Researcher: The surface our nanobody covers is a mostly helical face of a Spy/CpxP family protein refolding chaperone from Paraburkholderia.
The target sequence is: MKELHAELKITPAEEDQWAKVADVMRNHAKTVDDLIQRRHDNAQQQNAVENLQSWNEIARANAEGSKAMLDAFSALYTSMPDSQKKLADAAFRPTEAHTK
The starting binder, numbered sequentially rather than by an antibody scheme, is: QVQLVESGGGVVQTGDSLMLSCTVSGHFLFLPRMGWFRQTPRKQREFVAAISDEGDLTIYGNSVKGRFTVSRDNAKNMVYLRMNSLKPEDTAVYFCAVIDPSVVDVDDPDGYDYWGQGTQVTVSS

A model of the two together, with the target as the first chain:
């Protein structure tokens, strides 16, 4: 989060909206991390239905978190000047990792 | 370009402690979850530990639980593995890796996007 804040060159006027984006990102990450830990801890005790339920819980959490991040970030992005939007567009571009 | 560089490996005695470091560089949209794996020449990569983006959640493999501690210092872009009470069976090449955001099973090496080159840890009996 500190790195993205710097990369986007968040201004003092934008800090309140940035704080909402950061909170959404942290809450989403914590929710998913807790579910991943529970899945790991229960892996040897789950039957097939329970396994699918765990998968579904994580998928749902990711979908809800993505929506929340989109909403919060869209509000911030709309208020950005064009030069800052270009920084944001570059930061969100996919990396080489997906070509492997 | 993402790069991961492990360091701190070496030769130690049974019962010793050792701390491995992983320097994480590159552009990440979000601060990544990280994992540690280890490998011997004849075995599959074994899950050692995983750590959340802020370091507040950690997960350990059964063979190292209670002996190893994973931590991170995001200001320095470092991830650490402190290994206490080392045993000869801990001898391996240790790798740090970035967890793909879509991963649900942290102990599956196929879910990791970027790997370091590894650092050798050898524990003498």
How do they meet?

Modeller: The complexes are computed, and the binding outcomes are predicted from them rather than measured. Binder CDR1 reaches target L4, M25 and F92, CDR2 lies along target D33, Q37 and H40, and CDR3 meets target I36, R39, W55 and I58.

Researcher: Evaluate V104->W in CDR3: better binder, worse binder, or equivalent?

Modeller: A worse binder, by prediction. Binder V104 nestles against target R39, W55 and I58, whereas the mutant has no reliable placement on the target. The indole may be too large for a space that suits valine.

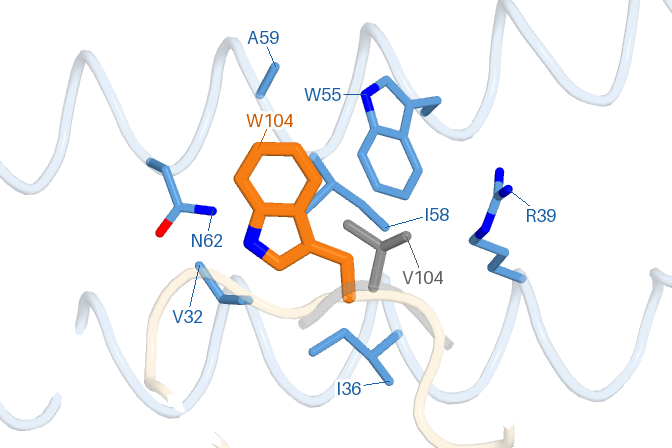
V104->W near target R39, W55 and I58, with the old side chain gray, the new one orange and target residues blue. These views use one predicted model apiece and draw its polar contacts as dashes; some don't hold up in repeat predictions, and the text doesn't count them.

Researcher: Does R33->N in CDR1 confer improved recognition of the target?

Modeller: No, predicted recognition worsens. Binder R33 forms a salt bridge with target D33, and with asparagine the binding geometry becomes uncertain. Being shorter and neutral, asparagine presumably cannot replace that charge pairing.

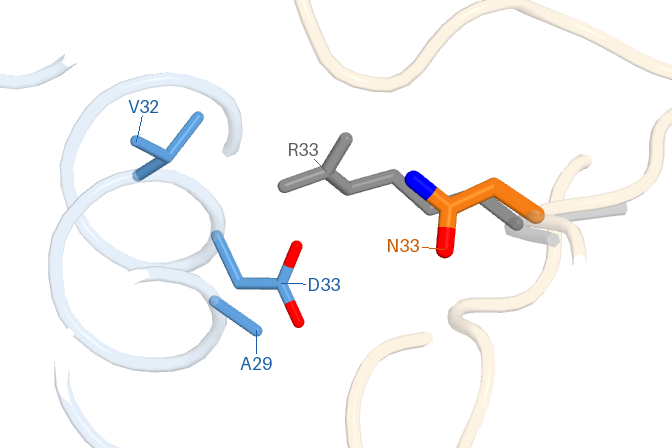
R33->N beside target A29, V32 and D33.

Researcher: Suppose L57->I were introduced into CDR2. What would happen to binding?

Modeller: Probably little change at all. Binder L57 rests against target D33 and Q37. Isoleucine adds target D34, and binder D56 gains a salt bridge to target K30, but these bring no clear predicted benefit. We keep the starting design.

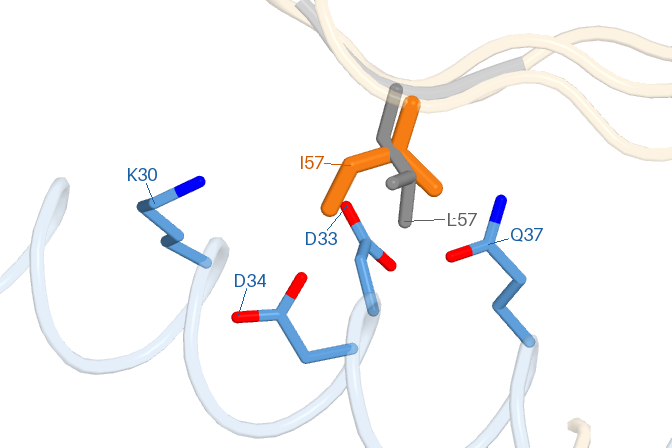
L57->I with target K30, D33, D34 and Q37.

Researcher: How does L29->I + V106->I compare: better, worse, or equivalent?

Modeller: It is predicted to bind better. In CDR1, binder L29 touches target L4 and F92, while I29 retains only F92. In CDR3, binder V106 touches target I36, and the longer I106 also reaches target H40. Both remain hydrophobic and may fit more snugly, but this mutant cannot divide the credit between them. It becomes the best design so far.

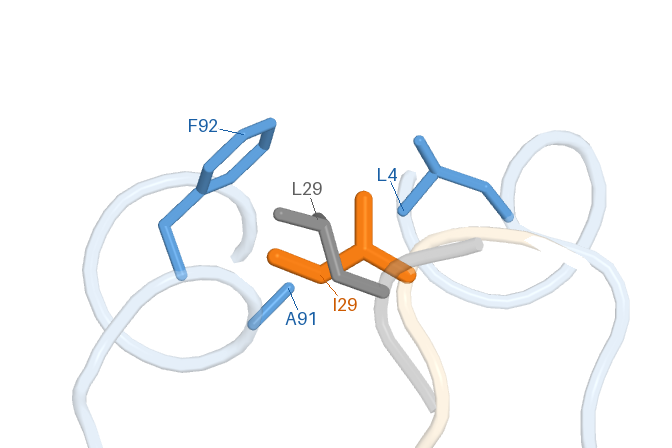
L29->I near target L4, A91 and F92.

Researcher: Does E54->S in CDR2 improve recognition?

Modeller: No, predicted recognition is essentially unaffected. Binder E54 only grazes target R26, and serine has no consistent partner. The binder shifts: its F30 trades target M25 for H28, its L31 picks up M25, and its N77 hydrogen-bonds to target E3. Binder D53 and D56 also lose their proximity to the similarly charged target D33. With no net gain, E54 stays.

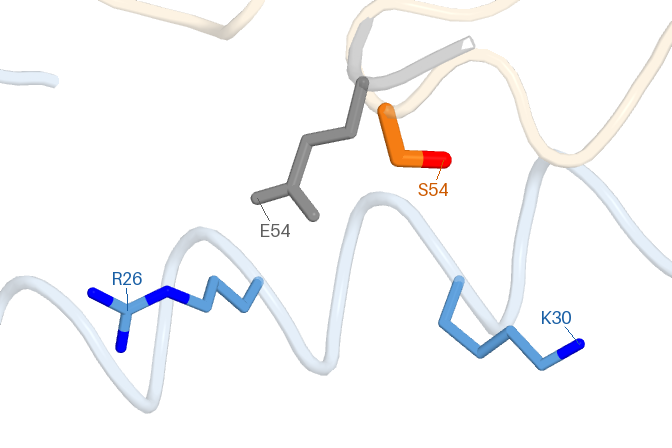
E54->S near target R26 and K30.

Researcher: Suppose we introduce I29->Y. What happens?

Modeller: Binding would probably weaken a great deal. Binder I29 leans on target F92, but the tyrosine mutant has no dependable docking arrangement. A long, rigid ring with a polar tip may not fit where a compact aliphatic group does.

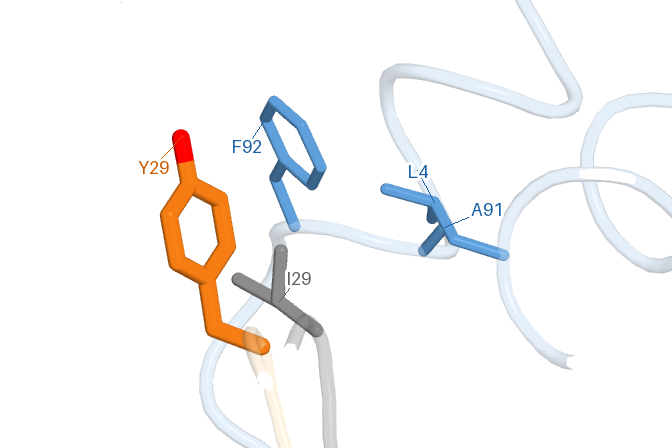
I29->Y beside target L4, A91 and F92.

Researcher: Evaluate P32->V + S52->R against the best design so far.

Modeller: A far worse binder, as modelled. Binder P32 in CDR1 just brushes target M1, and binder S52 in CDR2 just brushes target D33. After both mutations, the complex cannot be placed with confidence. Losing proline could loosen the loop, or arginine could crowd the interface despite the nearby acid. Either or both could be responsible.

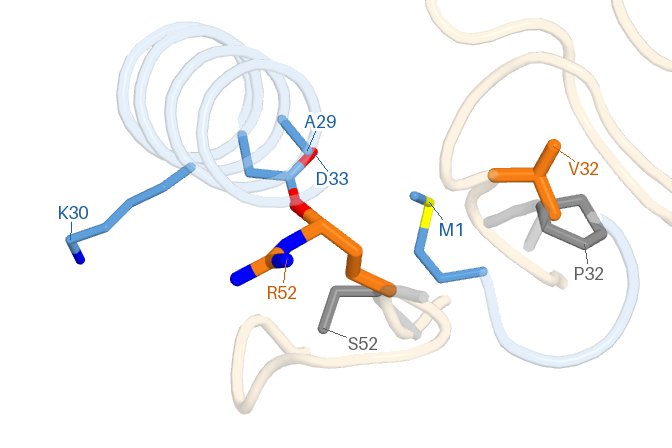
P32->V + S52->R with target M1, A29, K30 and D33.

Researcher: Does D53->W in CDR2 give improved recognition?

Modeller: Yes, predicted recognition improves. Binder D53 puts a negative charge close to target D33. Tryptophan removes that charge, and its backbone hydrogen-bonds to D33. The binder also repositions: its L31 gains target M25 and R26, its H27 exchanges a hydrogen bond to target E7 for contact with E3, and its F30 leaves target M25 and M69.

Relief of repulsion may help, although E54->S also eased it without benefit, so the new hydrogen bond and packing may matter too. We carry W53 forward.

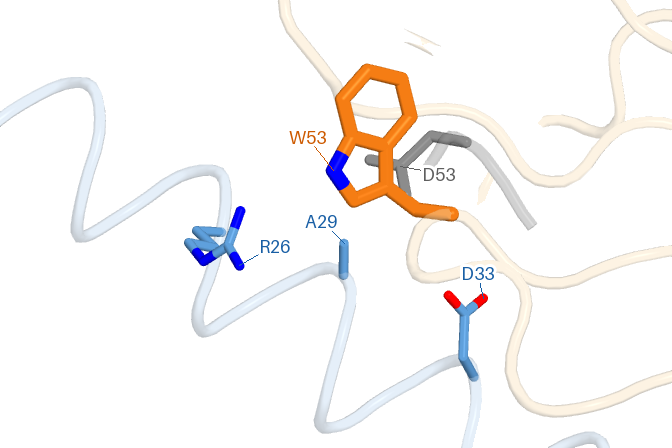
D53->W near target R26, A29 and D33.

Researcher: Suppose I29->L restored the original residue there. What would binding do?

Modeller: It would probably weaken. Both binder residues touch target F92. With leucine, binder H27 regains its hydrogen bond to target E7, while binder Y114 loses target T95. That exchange does not clearly explain the result, but isoleucine is favored here, which suggests it contributed to the earlier paired gain.

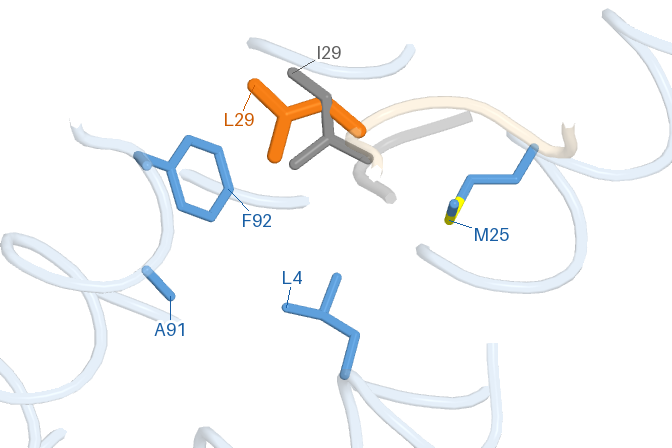
I29->L with target L4, M25, A91 and F92.

Researcher: Is L31->M in CDR1 better, worse, or equivalent?

Modeller: Far worse, according to the prediction. Binder L31 sits among target M1, M25, R26 and A29, whereas methionine merely skims target M1 and E3. Binder H27 also loses its contacts with target E3 and A91, including a hydrogen bond to the A91 backbone. Branched leucine seems to anchor the loop in a way that flexible methionine does not.

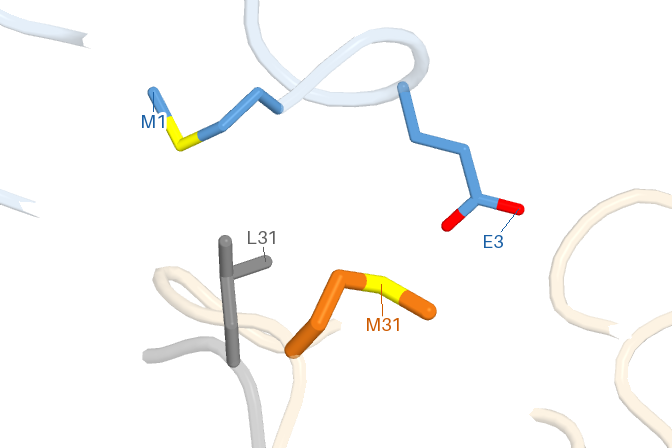
L31->M near target M1 and E3, with the old binder laid onto the new pose.

Researcher: Does L57->G confer better recognition?

Modeller: Yes, recognition is expected to improve. Binder L57 lies against target D33, D34 and Q37, while glycine keeps only a faint contact with Q37. Leucine and isoleucine fare alike, so perhaps either is a poor match for this polar, acidic patch, or glycine lets CDR2 settle more comfortably. This is now the best design so far.

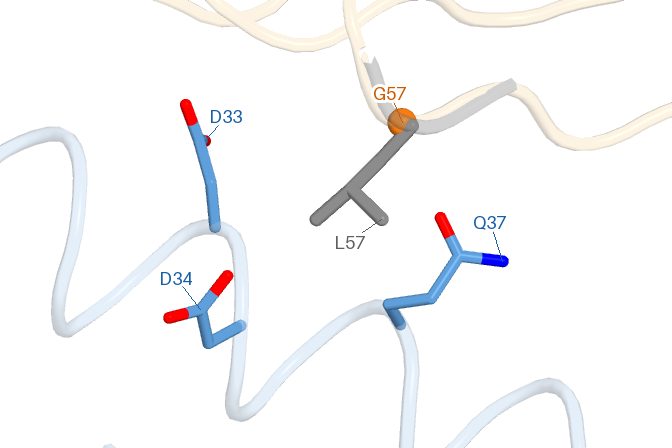
L57->G beside target D33, D34 and Q37.

Researcher: Suppose I29->L were made with G57 in place. What then?

Modeller: Binding would likely weaken again. Here both isoleucine and leucine reach target L4 and F92, but with leucine, binder L31 loses target A29. Isoleucine branches closer to the backbone, which may help position the neighboring CDR1 residues. I29 stays.

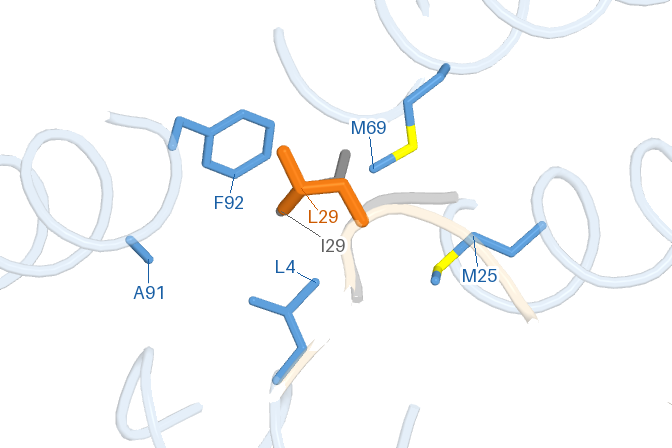
I29->L among target L4, M25, M69, A91 and F92.

Researcher: Evaluate S102->N in CDR3.

Modeller: An equivalent binder, by prediction. Binder S102 hardly meets target N62, while asparagine hydrogen-bonds to it. The new bond may only repay the cost of displacing water from two polar groups. We retain serine.

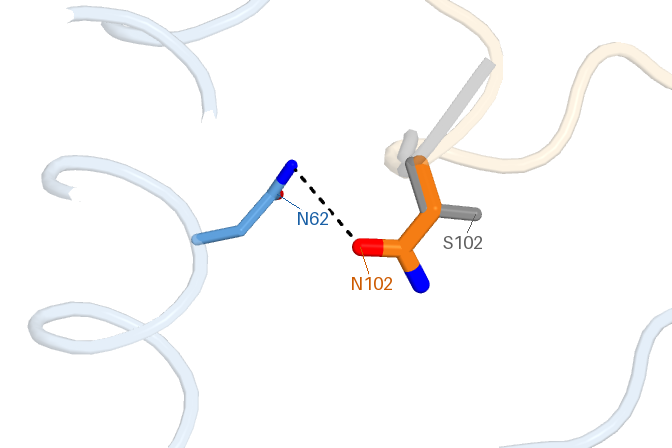
S102->N next to target N62.

Researcher: Does T58->S in CDR2 improve recognition of the target?

Modeller: Yes, in the prediction it does. Binder residue 58 hydrogen-bonds through its backbone to target Q37 both before and after, so the contacts do not explain the gain. Dropping the methyl group might ease the local conformation. S58 joins the best design so far.

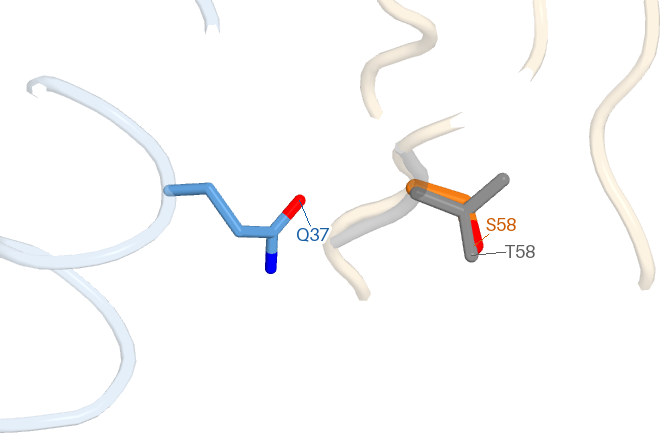
T58->S next to target Q37.

Researcher: Suppose F30->Y + V104->L were introduced. What would happen?

Modeller: Binding would probably weaken. Binder F30 fits against target H28, S66 and M69, while tyrosine makes only glancing contact with target M25. Nearby, binder I29 loses target L4 and binder L31 loses target A29. In CDR3, leucine keeps valine's partners, target R39, W55 and I58. The losses cluster in CDR1, pointing toward the added hydroxyl, but neither mutation is isolated. We keep neither.

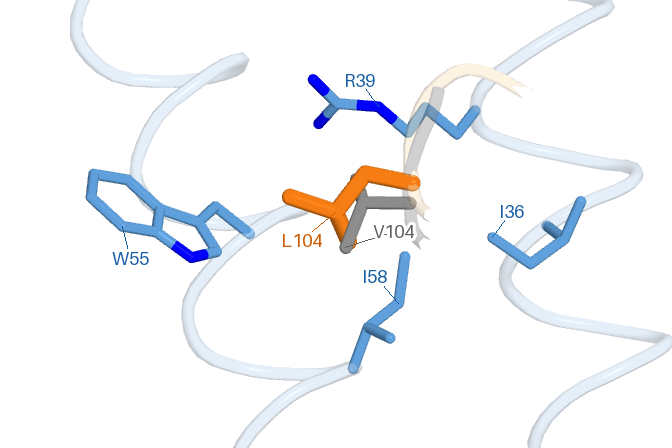
V104->L with target I36, R39, W55 and I58.

Researcher: And I29->S: better binder, worse binder, or equivalent?

Modeller: A worse binder is predicted. Binder I29 touches target L4 and F92, and serine keeps only F92. Binder F30 also comes away from target H28, S66 and M69. A small polar side chain probably leaves this hydrophobic spot underfilled and its neighbor unsupported.

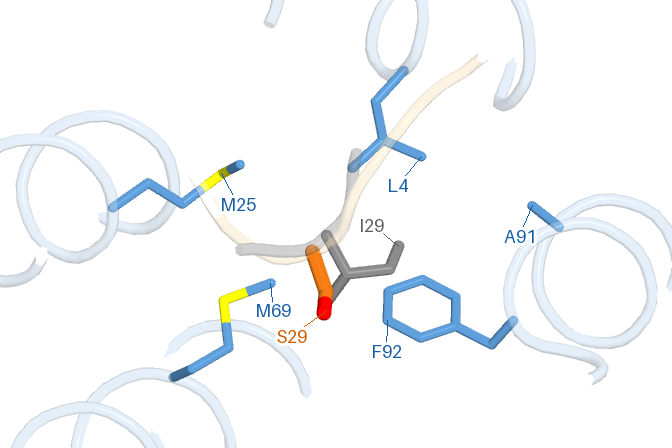
I29->S near target L4, M25, M69, A91 and F92.

Researcher: Which design is the best overall?

Modeller: The one carrying L29->I + D53->W + L57->G + T58->S + V106->I. It is predicted to bind far better than the starting design, and its interface is modelled with confidence.
Its sequence is: QVQLVESGGGVVQTGDSLMLSCTVSGHFIFLPRMGWFRQTPRKQREFVAAISWEGDGSIYGNSVKGRFTVSRDNAKNMVYLRMNSLKPEDTAVYFCAVIDPSVVDIDDPDGYDYWGQGTQVTVSS

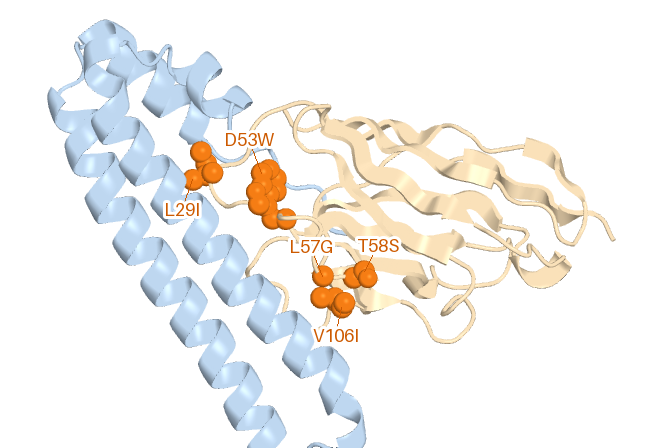
The whole final complex, with the target pale blue, the binder pale orange and side chains that differ from the start as orange spheres.

Researcher: What does this target want from a binder?

Modeller: The predictions favor closely fitted hydrophobic side chains in CDR1: binder I29 against target L4 and F92, and binder L31 among target M1, M25, R26 and A29. The favored design also sets binder F30 against target H28, S66 and M69, and binder H27 against target A91.

Around target D33, they favor a positive partner in binder R33 and an uncharged tryptophan at binder position 53. Beside target Q37, they favor small residues, binder G57 and S58, with the latter supplying a backbone hydrogen bond. In CDR3, compact binder V104 meets target R39, W55 and I58, binder I106 covers target I36, and binder D105 forms a salt bridge with target R39.

They argue against tryptophan at binder position 104, methionine at 31, asparagine at 33, and leucine, tyrosine or serine at 29. P32->V + S52->R and F30->Y + V104->L are disfavored as pairs. Shape and charge matching appear to matter more to predicted binding than simply adding contacts.